# Designing a minibinder against a type III secretion system effector

The target was a type III secretion system effector protein from Pseudomonadota, or possibly one domain of it. Its binding site combined an exposed β-strand edge with the face of a neighbouring helix.

Target sequence: MLCLEHEITDRPEPSDFRANKRIAKQFARGEVSSEPAGCSAIVNWNPKTSIKLSRNGSPKRLHKDPKESFAVLAHELIHARHVMAGTSKAWSGDRYNETSEAGQEELRAVGLGAYAHAYTGEPTENSIRAEQGLQARSKYKPRNA

Starting binder sequence: VSDPTLQINLPFPDAASAERAVRALVDEDDPDVLSVEFFRDPDDPSTVIARIRLRDPELRLRR

This is the structural model for those sequences.
């Protein structure tokens, strides 16, 4: 089990977040032309928690590495950026199912595949890892592949 | 509430370390920094929380 993806909690006004999720779903289905305006986010960082990456960049287990804990903070801040911009897809599906909206949001936050910083220009966990001299993460999901 | 904001809560073992980290992380003169507060975690008195509130960072990507 990983307890490393800190939950980004909605603002105290849940109606704003629910409205953003509704519009996001409609946008994903082509029913509206614009993504929602976004809503406030809260990040609670636990610096005692980090991910151990395998030699090939795959998440293995919980760890207590301060540099890797900073990468967890970056990951959560990137999710917060998406929530505040109204572009988050963390509204349905299993975060460990890459074809779900929640799974796609995690791939985007890590910066994998089409979501790599080189293609999108947006900050990702992997672009921040590169700036900090950390190993790139090759998967979001822990090793039960 | 109005425009989206980000609230970040960072735990530290004491106020000195919290202040040092915030100074390194945040430019308090940046108009996107709405507030910085330090307080003891009411659920863990051995922990000092630095609470930083920021404007929507999507509008400030160039920073």
């Amino acid at each position: 089990m990983l307890c490393l993806e800190h939950e980004i909690t909605d603002r105290p006004e849940p109606s704003d977040f629910r409205a953003n999720k509704r519009i996001a779903k409609q946008f994903a289905r082509g029913e509206v032309s614009s993504e929602p305006a976004g809503c406030s986010a809260i990040v609670n960082w636990n610096p005692k928690t980090s991910i151990k990456l395998s030699r090939n960049g795959s998440p293995k287990r919980l760890h207590k590495d301060p540099k890797e804990s900073f990468a967890v903070l970056a990951h959560e801040l990137i999710h917060a950026r998406h929530v505040m911009a109204g572009t988050s897809k963390a509204w349905s599906g299993d975060r460990y199912n890459e074809t779900s909206e929640a799974g796609q949001e995690e791939l985007r936050a890590v910066g994998l595949g089409a979501y790599a910083h080189a293609y999108t220009g947006e900050p990702t966990e992997n672009s921040i890892r590169a700036e900090q001299g950390l190993q790139a993460r090759s998967k979001y999901k822990p090793r039960n592949a | 509430v109005s425009d989206p904001t980000l609230q970040i809560n960072l735990p530290f073992p004491d106020a000195a370390s919290a202040e040092r980290a915030v100074r390194a992380l945040v430019d308090e003169d940046d108009p996107d920094v709405l507030s910085v507060e330090f307080f003891r975690d009411p659920d863990d008195p051995s922990t000092v929380i630095a609470r930083i509130r920021l404007r929507d960072p999507e509008l400030r990507l160039r920073r």

Every structure and binding effect described here was predicted by computation, not measured.

In the starting design, binder T5, Q7 and N9 formed backbone hydrogen bonds along target S40, A41, V43 and W45. Binder P4, L6 and P57 gathered around target M84, while binder I8, L10 and P11 rested against target L77, W45 and P47, respectively. Binder E58 formed a salt bridge with target R81. All changes were made in the binder, and each variant was built on the running best and compared with it.

## 1. D3E/Q7S

With D3E/Q7S, the predicted hold on the target was looser. Binder D3 had grazed target S40, whereas E3 found no lasting partner. Binder S7 kept the backbone bonds to target A41 and V43 and still touched I42, although the pose shifted. Serine may have covered I42 less well, but either change could have been responsible. Neither was kept.

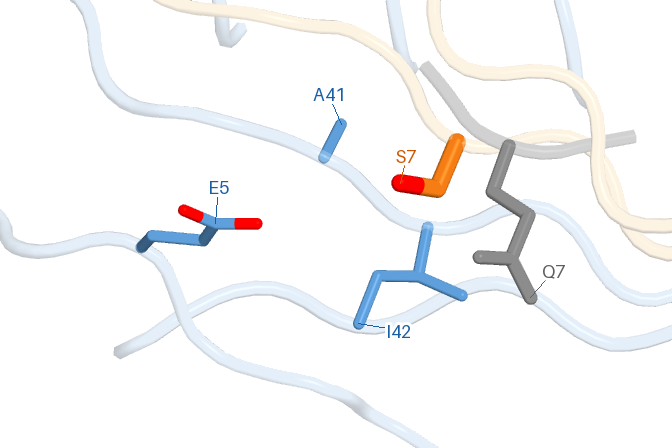
Q7S, with the old side chain in gray, the new one in orange and target E5, A41 and I42 in blue. In every panel, a dashed line is a polar contact in that particular model; the description keeps to bonds found in a majority of the models.

## 2. P4Y/L6F

Predicted affinity for P4Y/L6F was compromised. Binder P4 had lain against target C39 and M84, and binder L6 against target A41 and M84. The variant could not be placed reliably, so its contacts were unknown. Two aromatic rings may have crowded the space around M84. The starting design remained the running best.

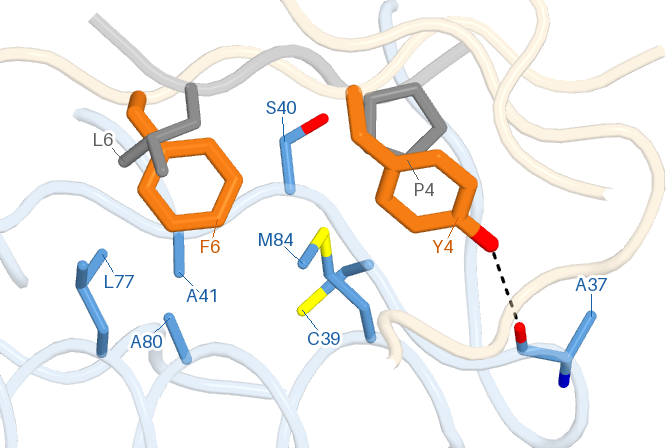
P4Y/L6F with target A37, C39, S40, A41, L77, A80 and M84.

## 3. I8W/L61Y

I8W/L61Y against the running best gave a large predicted advantage to the running best. Binder I8 had touched target L77, while binder L61 had no stable contact. No dependable binding arrangement emerged. Tryptophan was plausibly too bulky for the space between the target's strand and helix, though its effect was not isolated. Both changes were dropped.

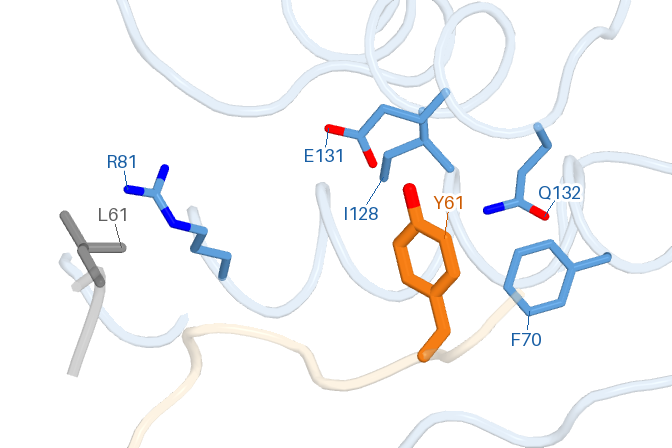
L61Y, laid onto the earlier design's pose, with target F70, R81, I128, E131 and Q132.

## 4. N9P/L61I

For N9P/L61I, the computed strength of binding shrank sharply. Binder N9 had made backbone bonds to target V43 and W45 and a hydrogen bond to N44. The variant's placement was uncertain. Proline lacks the amide hydrogen used in strand pairing, making it a likelier cause than the conservative change at the unengaged binder L61. The variant was discarded.

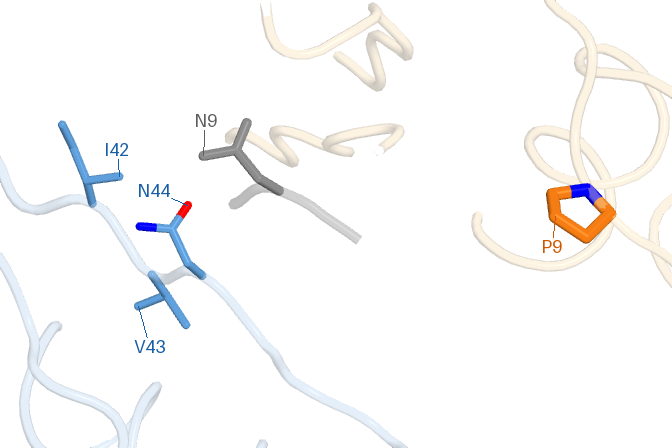
N9P, laid onto the earlier design's pose, with target I42, V43 and N44.

## 5. V1Y/E58D

With V1Y/E58D, the modelled hold was about the same. Binder position 1 made no persistent contact as valine or tyrosine. The pose shifted, but the shorter binder D58 still formed the salt bridge with target R81, suggesting that either acid could serve. The starting design stayed in place.

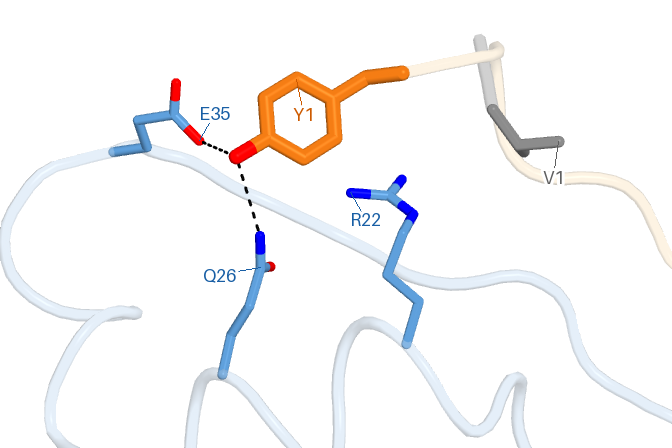
V1Y, with the old binder laid onto the new pose, beside target R22, Q26 and E35.

## 6. Q7E/E58D

Predicted affinity for Q7E/E58D was improved. Binder E7 retained the backbone bonds to target A41 and V43 and the packing against I42, and binder D58 retained the salt bridge to target R81. These unchanged contacts did not explain the gain. The tie in variant 5 hinted that Q7E mattered more, without establishing it. Both changes entered the running best.

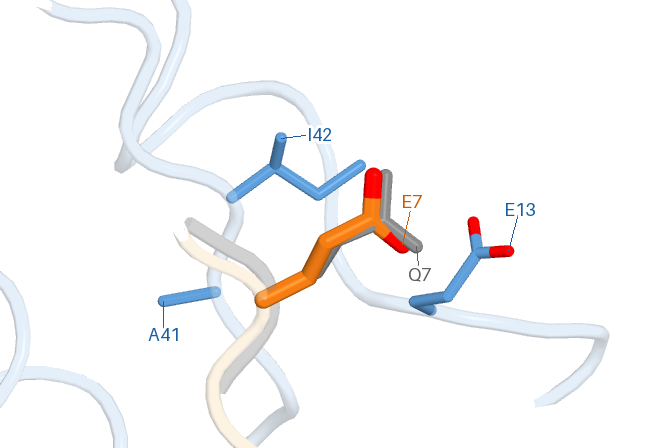
Q7E with target E13, A41 and I42.

## 7. I8L/D58L

Comparing I8L/D58L with the running best, the predicted advantage went to the variant. Binder position 8 moved its contact from target L77 to V43, and in the shifted pose binder L6 also reached V43. Binder L58 gave up the salt bridge and settled against target L77, R81 and P123. Because arginine has a hydrocarbon stem, this patch can accommodate a nonpolar partner, and the added burial may have outweighed the lost charge pair. Both changes were carried forward.

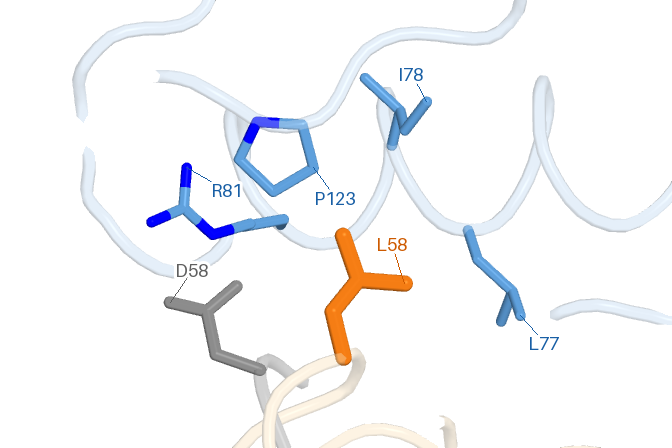
D58L with target L77, I78, R81 and P123.

## 8. N9S/D44H

For N9S/D44H, predicted binding strength fell steeply. Binder S9 preserved the backbone bonds to target V43 and W45, as well as the hydrogen bond and packing with N44. Binder position 44, previously unengaged, brushed target E13 as histidine. The pose shifted, but the contacts offered no clear reason for so large a loss. Neither change was kept.

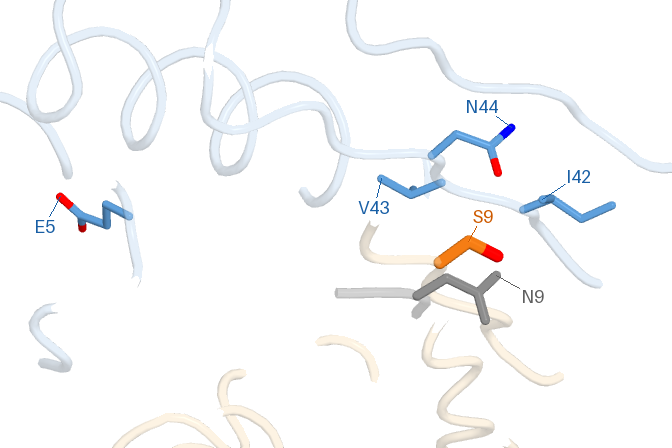
N9S with target E5, I42, V43 and N44.

## 9. L6K/E7P

With L6K/E7P, the expected hold was far looser. Binder L6 had nestled among target A41, V43 and M84, and binder E7 had paired with the target strand. The binder now adopted a different pose, with its K6 against target L62 and its P7 disengaged. A charge in a nonpolar patch and a proline in a paired strand could each have disrupted the interface. The running best stood.

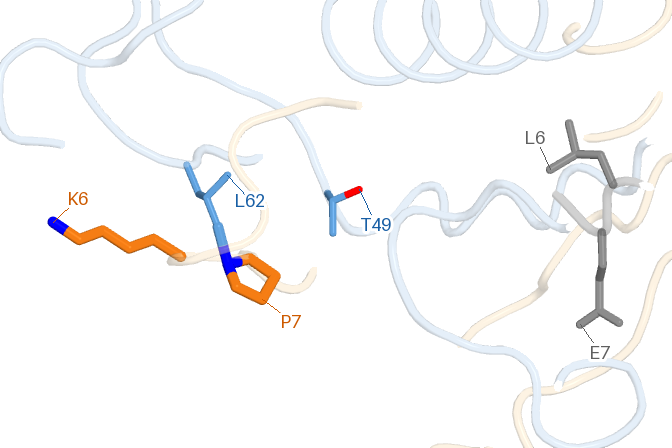
L6K/E7P, with the old binder laid onto the new pose, beside target T49 and L62.

## 10. T5Y/L8V

Computed affinity for T5Y/L8V was reduced. Binder Y5 kept its backbone bonds and added packing against target S40. Binder V8 only skimmed target V43 and L77, where leucine had rested firmly on V43. The pose shifted, and binder L58 lost target L77. Valine was probably too short to fill the space, though the tyrosine may have contributed. Both changes were dropped.

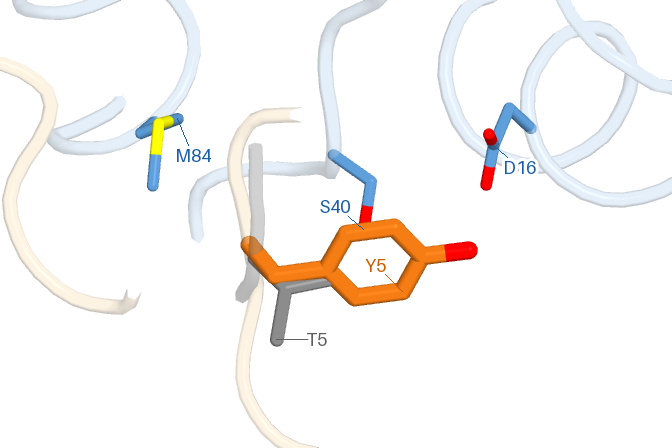
T5Y with target D16, S40 and M84.

## 11. L8Y/P57L

Between L8Y/P57L and the running best, predicted binding strongly favored the running best. Binder L8 had contacted target V43, and binder P57 had lain against target R81 and M84. The variant had no reliable pose. Tyrosine may have been too large or polar for position 8, and removing proline may have loosened the loop facing the helix. Neither was retained.

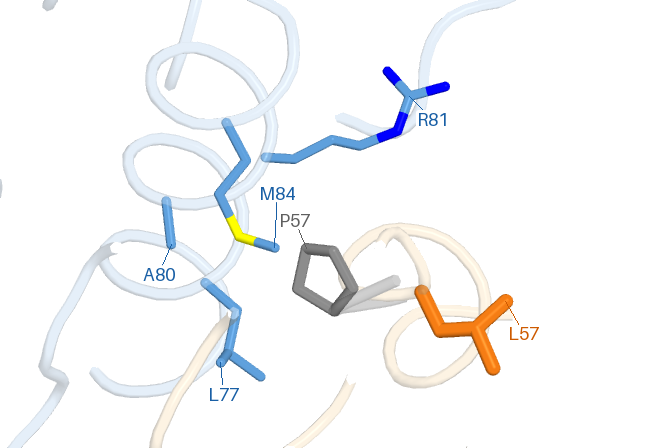
P57L, laid onto the earlier design's pose, with target L77, A80, R81 and M84.

## 12. L8F/D41Y

For L8F/D41Y, modelled binding strength shrank greatly. Binder F8 kept target V43 and also reached L73, while binder position 41 made no lasting contact before or after. The contacts did not account for the loss. The ring may have fitted with strain, or D41Y may have affected the binder's own fold. The variant was set aside.

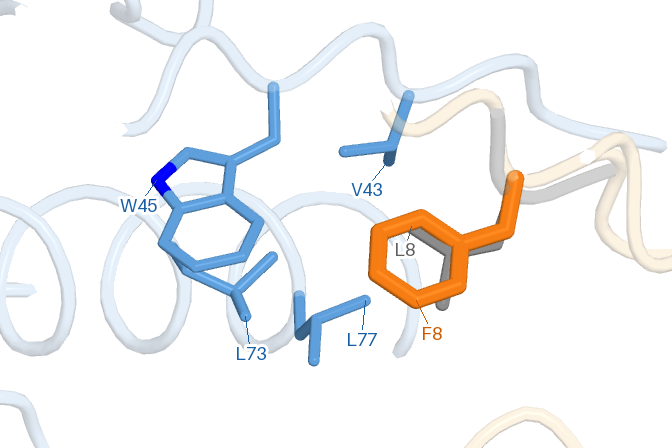
L8F with target V43, W45, L73 and L77.

## 13. L6M/E7Q

With L6M/E7Q, the predicted hold was looser. Binder M6 kept target A41, V43 and M84 and added L77, while binder Q7 made the same contacts as glutamate. No lost contact explained the result, although it agreed with the possible preference for E7 seen in variant 6. The running best was unchanged.

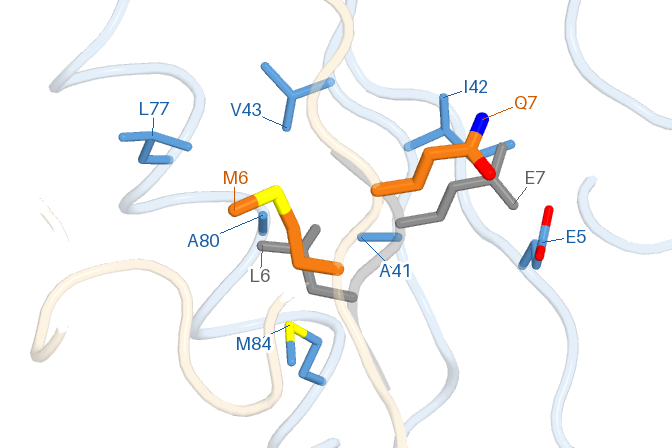
L6M/E7Q with target E5, A41, I42, V43, L77, A80 and M84.

## 14. L6I/E7Q

Expected affinity for L6I/E7Q was compromised. Binder I6 left target A41 and V43 and lay against the helix at L77, A80 and M84, while binder Q7 kept its position's contacts. As the pose shifted, binder L8 gained target L73, binder P11 moved from target P47 to N46, and binder F12 took up P47. Isoleucine's branching may have suited the strand less well, but E7Q, shared with variant 13, could have explained both losses. Neither change was kept.

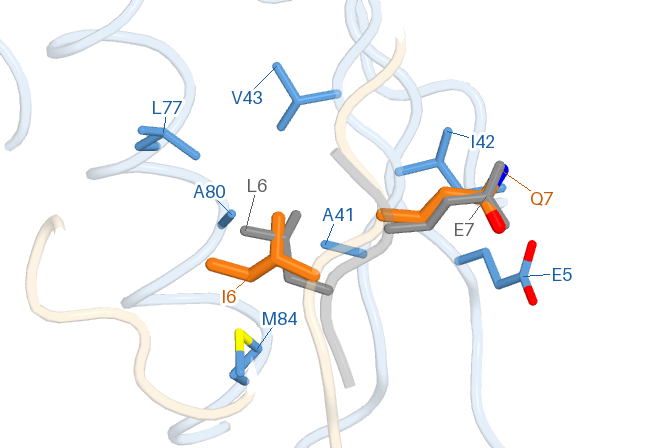
L6I/E7Q with target E5, A41, I42, V43, L77, A80 and M84.

## 15. E7A/D56N

E7A/D56N against the running best left the predicted advantage with the running best. Binder A7 maintained the backbone pairing but lost target I42, and binder N56 lost the faint contact that aspartate had made with target M84. The pose also shifted. Position 7 probably benefited from a side chain long enough to lie across I42. Both changes were discarded.

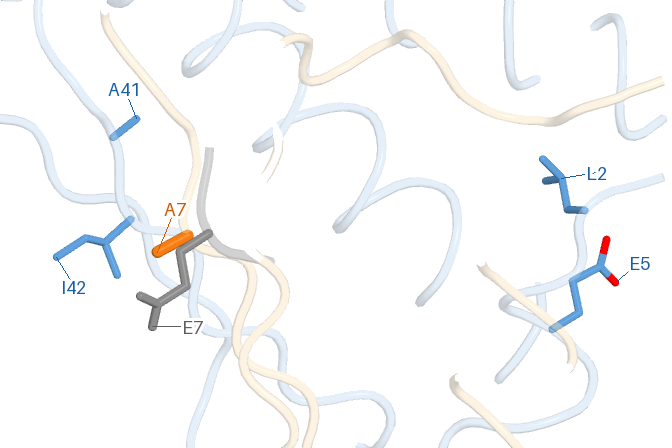
E7A with target L2, E5, A41 and I42.

## 16. L8D/R51E

For L8D/R51E, computed binding strength dropped sharply. Binder L8 had rested on target V43, whereas binder R51, in the third strand, had no regular target partner. The variant could not be positioned with confidence. Burying a carboxylate among nonpolar residues was a likely cost, though the charge reversal might also have disturbed the binder. The running best remained.

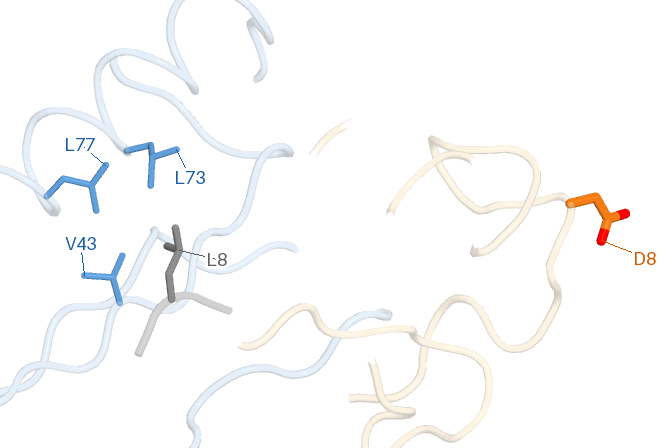
L8D, laid onto the earlier design's pose, with target V43, L73 and L77.

## 17. R51Q/L61A

With R51Q/L61A, the modelled hold was looser. Binder position 51 stayed out of the interface, while binder A61 lost leucine's light touch on target L77 and the pose shifted. That peripheral contact may have helped shield the helix face, but an indirect effect of R51Q could not be excluded. Neither change was carried forward.

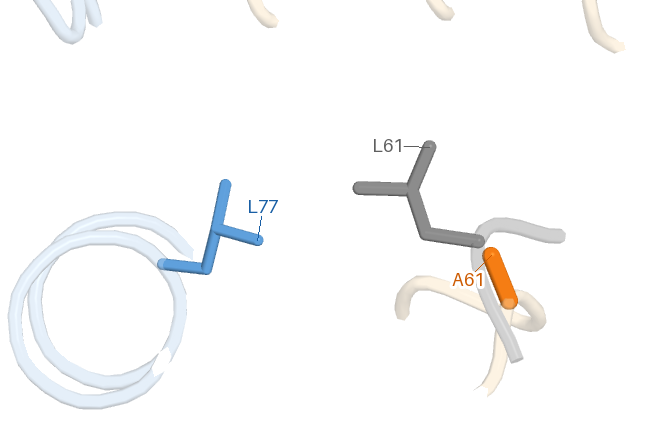
L61A with target L77.

## 18. L10M/F38Y

Predicted affinity for L10M/F38Y was greatly improved. Binder M10 lay against target W45, as leucine had, and binder position 38, in the second strand, remained without a stable target contact. Elsewhere, binder L6 gained target L77 and binder L8 gained target L73. Binder P11 moved from target P47 to N46, and binder N9 stopped packing against target N44 while keeping its hydrogen bond.

Flexible methionine may have let the strand settle closer to the helix, or tyrosine may have adjusted the binder from within. Their contributions were not separated, and both entered the running best.

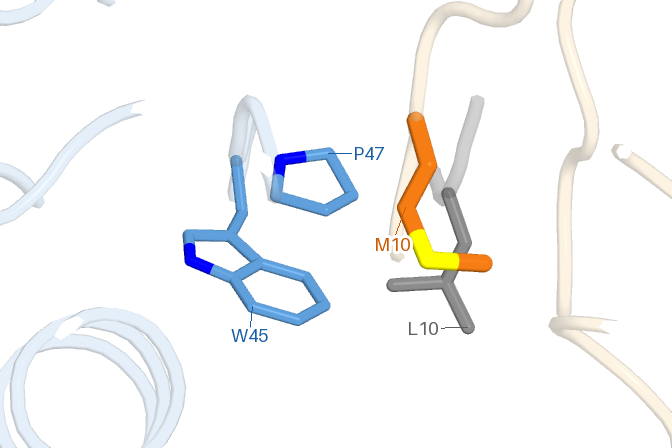
L10M with target W45 and P47.

## 19. D3E/L8P

Comparing D3E/L8P with the running best, the predicted advantage went heavily to the running best. Binder P8 lost target V43 and L73, binder E3 lost the slight contact with target S40, and the binder took a different pose. Proline probably distorted the pairing strand as well as removing leucine's packing, although D3E had also appeared in the unfavorable variant 1. Both changes were dropped.

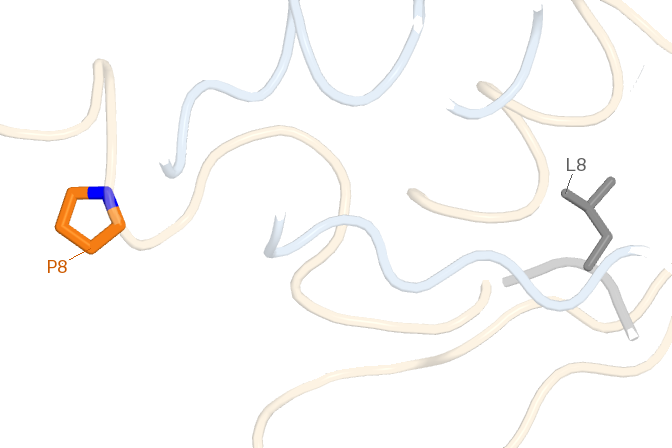
L8P, with the old binder laid onto the new pose and no target residue close enough to draw.

## The final design

The best design overall was variant 18, predicted to bind far better than the start. It carried Q7E/I8L/L10M/F38Y/E58L, with position 58 having passed through aspartate.

Final binder sequence: VSDPTLELNMPFPDAASAERAVRALVDEDDPDVLSVEYFRDPDDPSTVIARIRLRDPLLRLRR

Its interface was modelled with confidence. The first strand remained paired with the target, ending with binder F12 against target P47. Binder P57, L58 and L61 converged on target L77, and binder R63 formed a salt bridge with target E131.

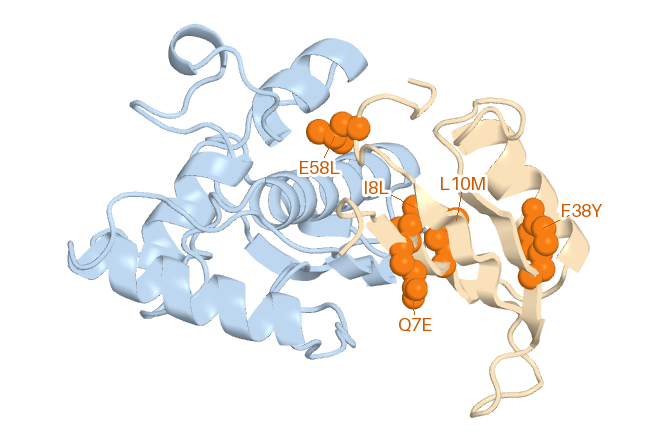
The whole final complex, with the target in pale blue, the binder in pale orange and side chains that differ from the start as orange spheres.

## What the target wants from a binder

The predictions favored an unbroken strand, with binder positions 5, 7 and 9 bonding to the target backbone from S40 to W45. Along it, they preferred glutamate at 7, lying across target I42, and asparagine at 9, bonding to target N44.

The intervening positions favored nonpolar, nonaromatic side chains: leucine at 6 for target A41, V43, L77 and M84, leucine at 8 for target V43 and L73, and methionine at 10 for target W45, the last accompanied by binder Y38. Against the helix, the favored arrangement had binder P4 and P57 beside target M84 and leucines at 58 and 61 covering target L77.

Because changes came in pairs, these individual preferences remained inferences. The predictions went most strongly against variants with proline at binder positions 7 to 9, a charge at 6 or 8, or an aromatic ring at 8, and against N9S/D44H. Variants with shorter side chains at 7, 8 or 61 also lost ground, as did every replacement of L6. Added contacts alone did not ensure better predicted binding.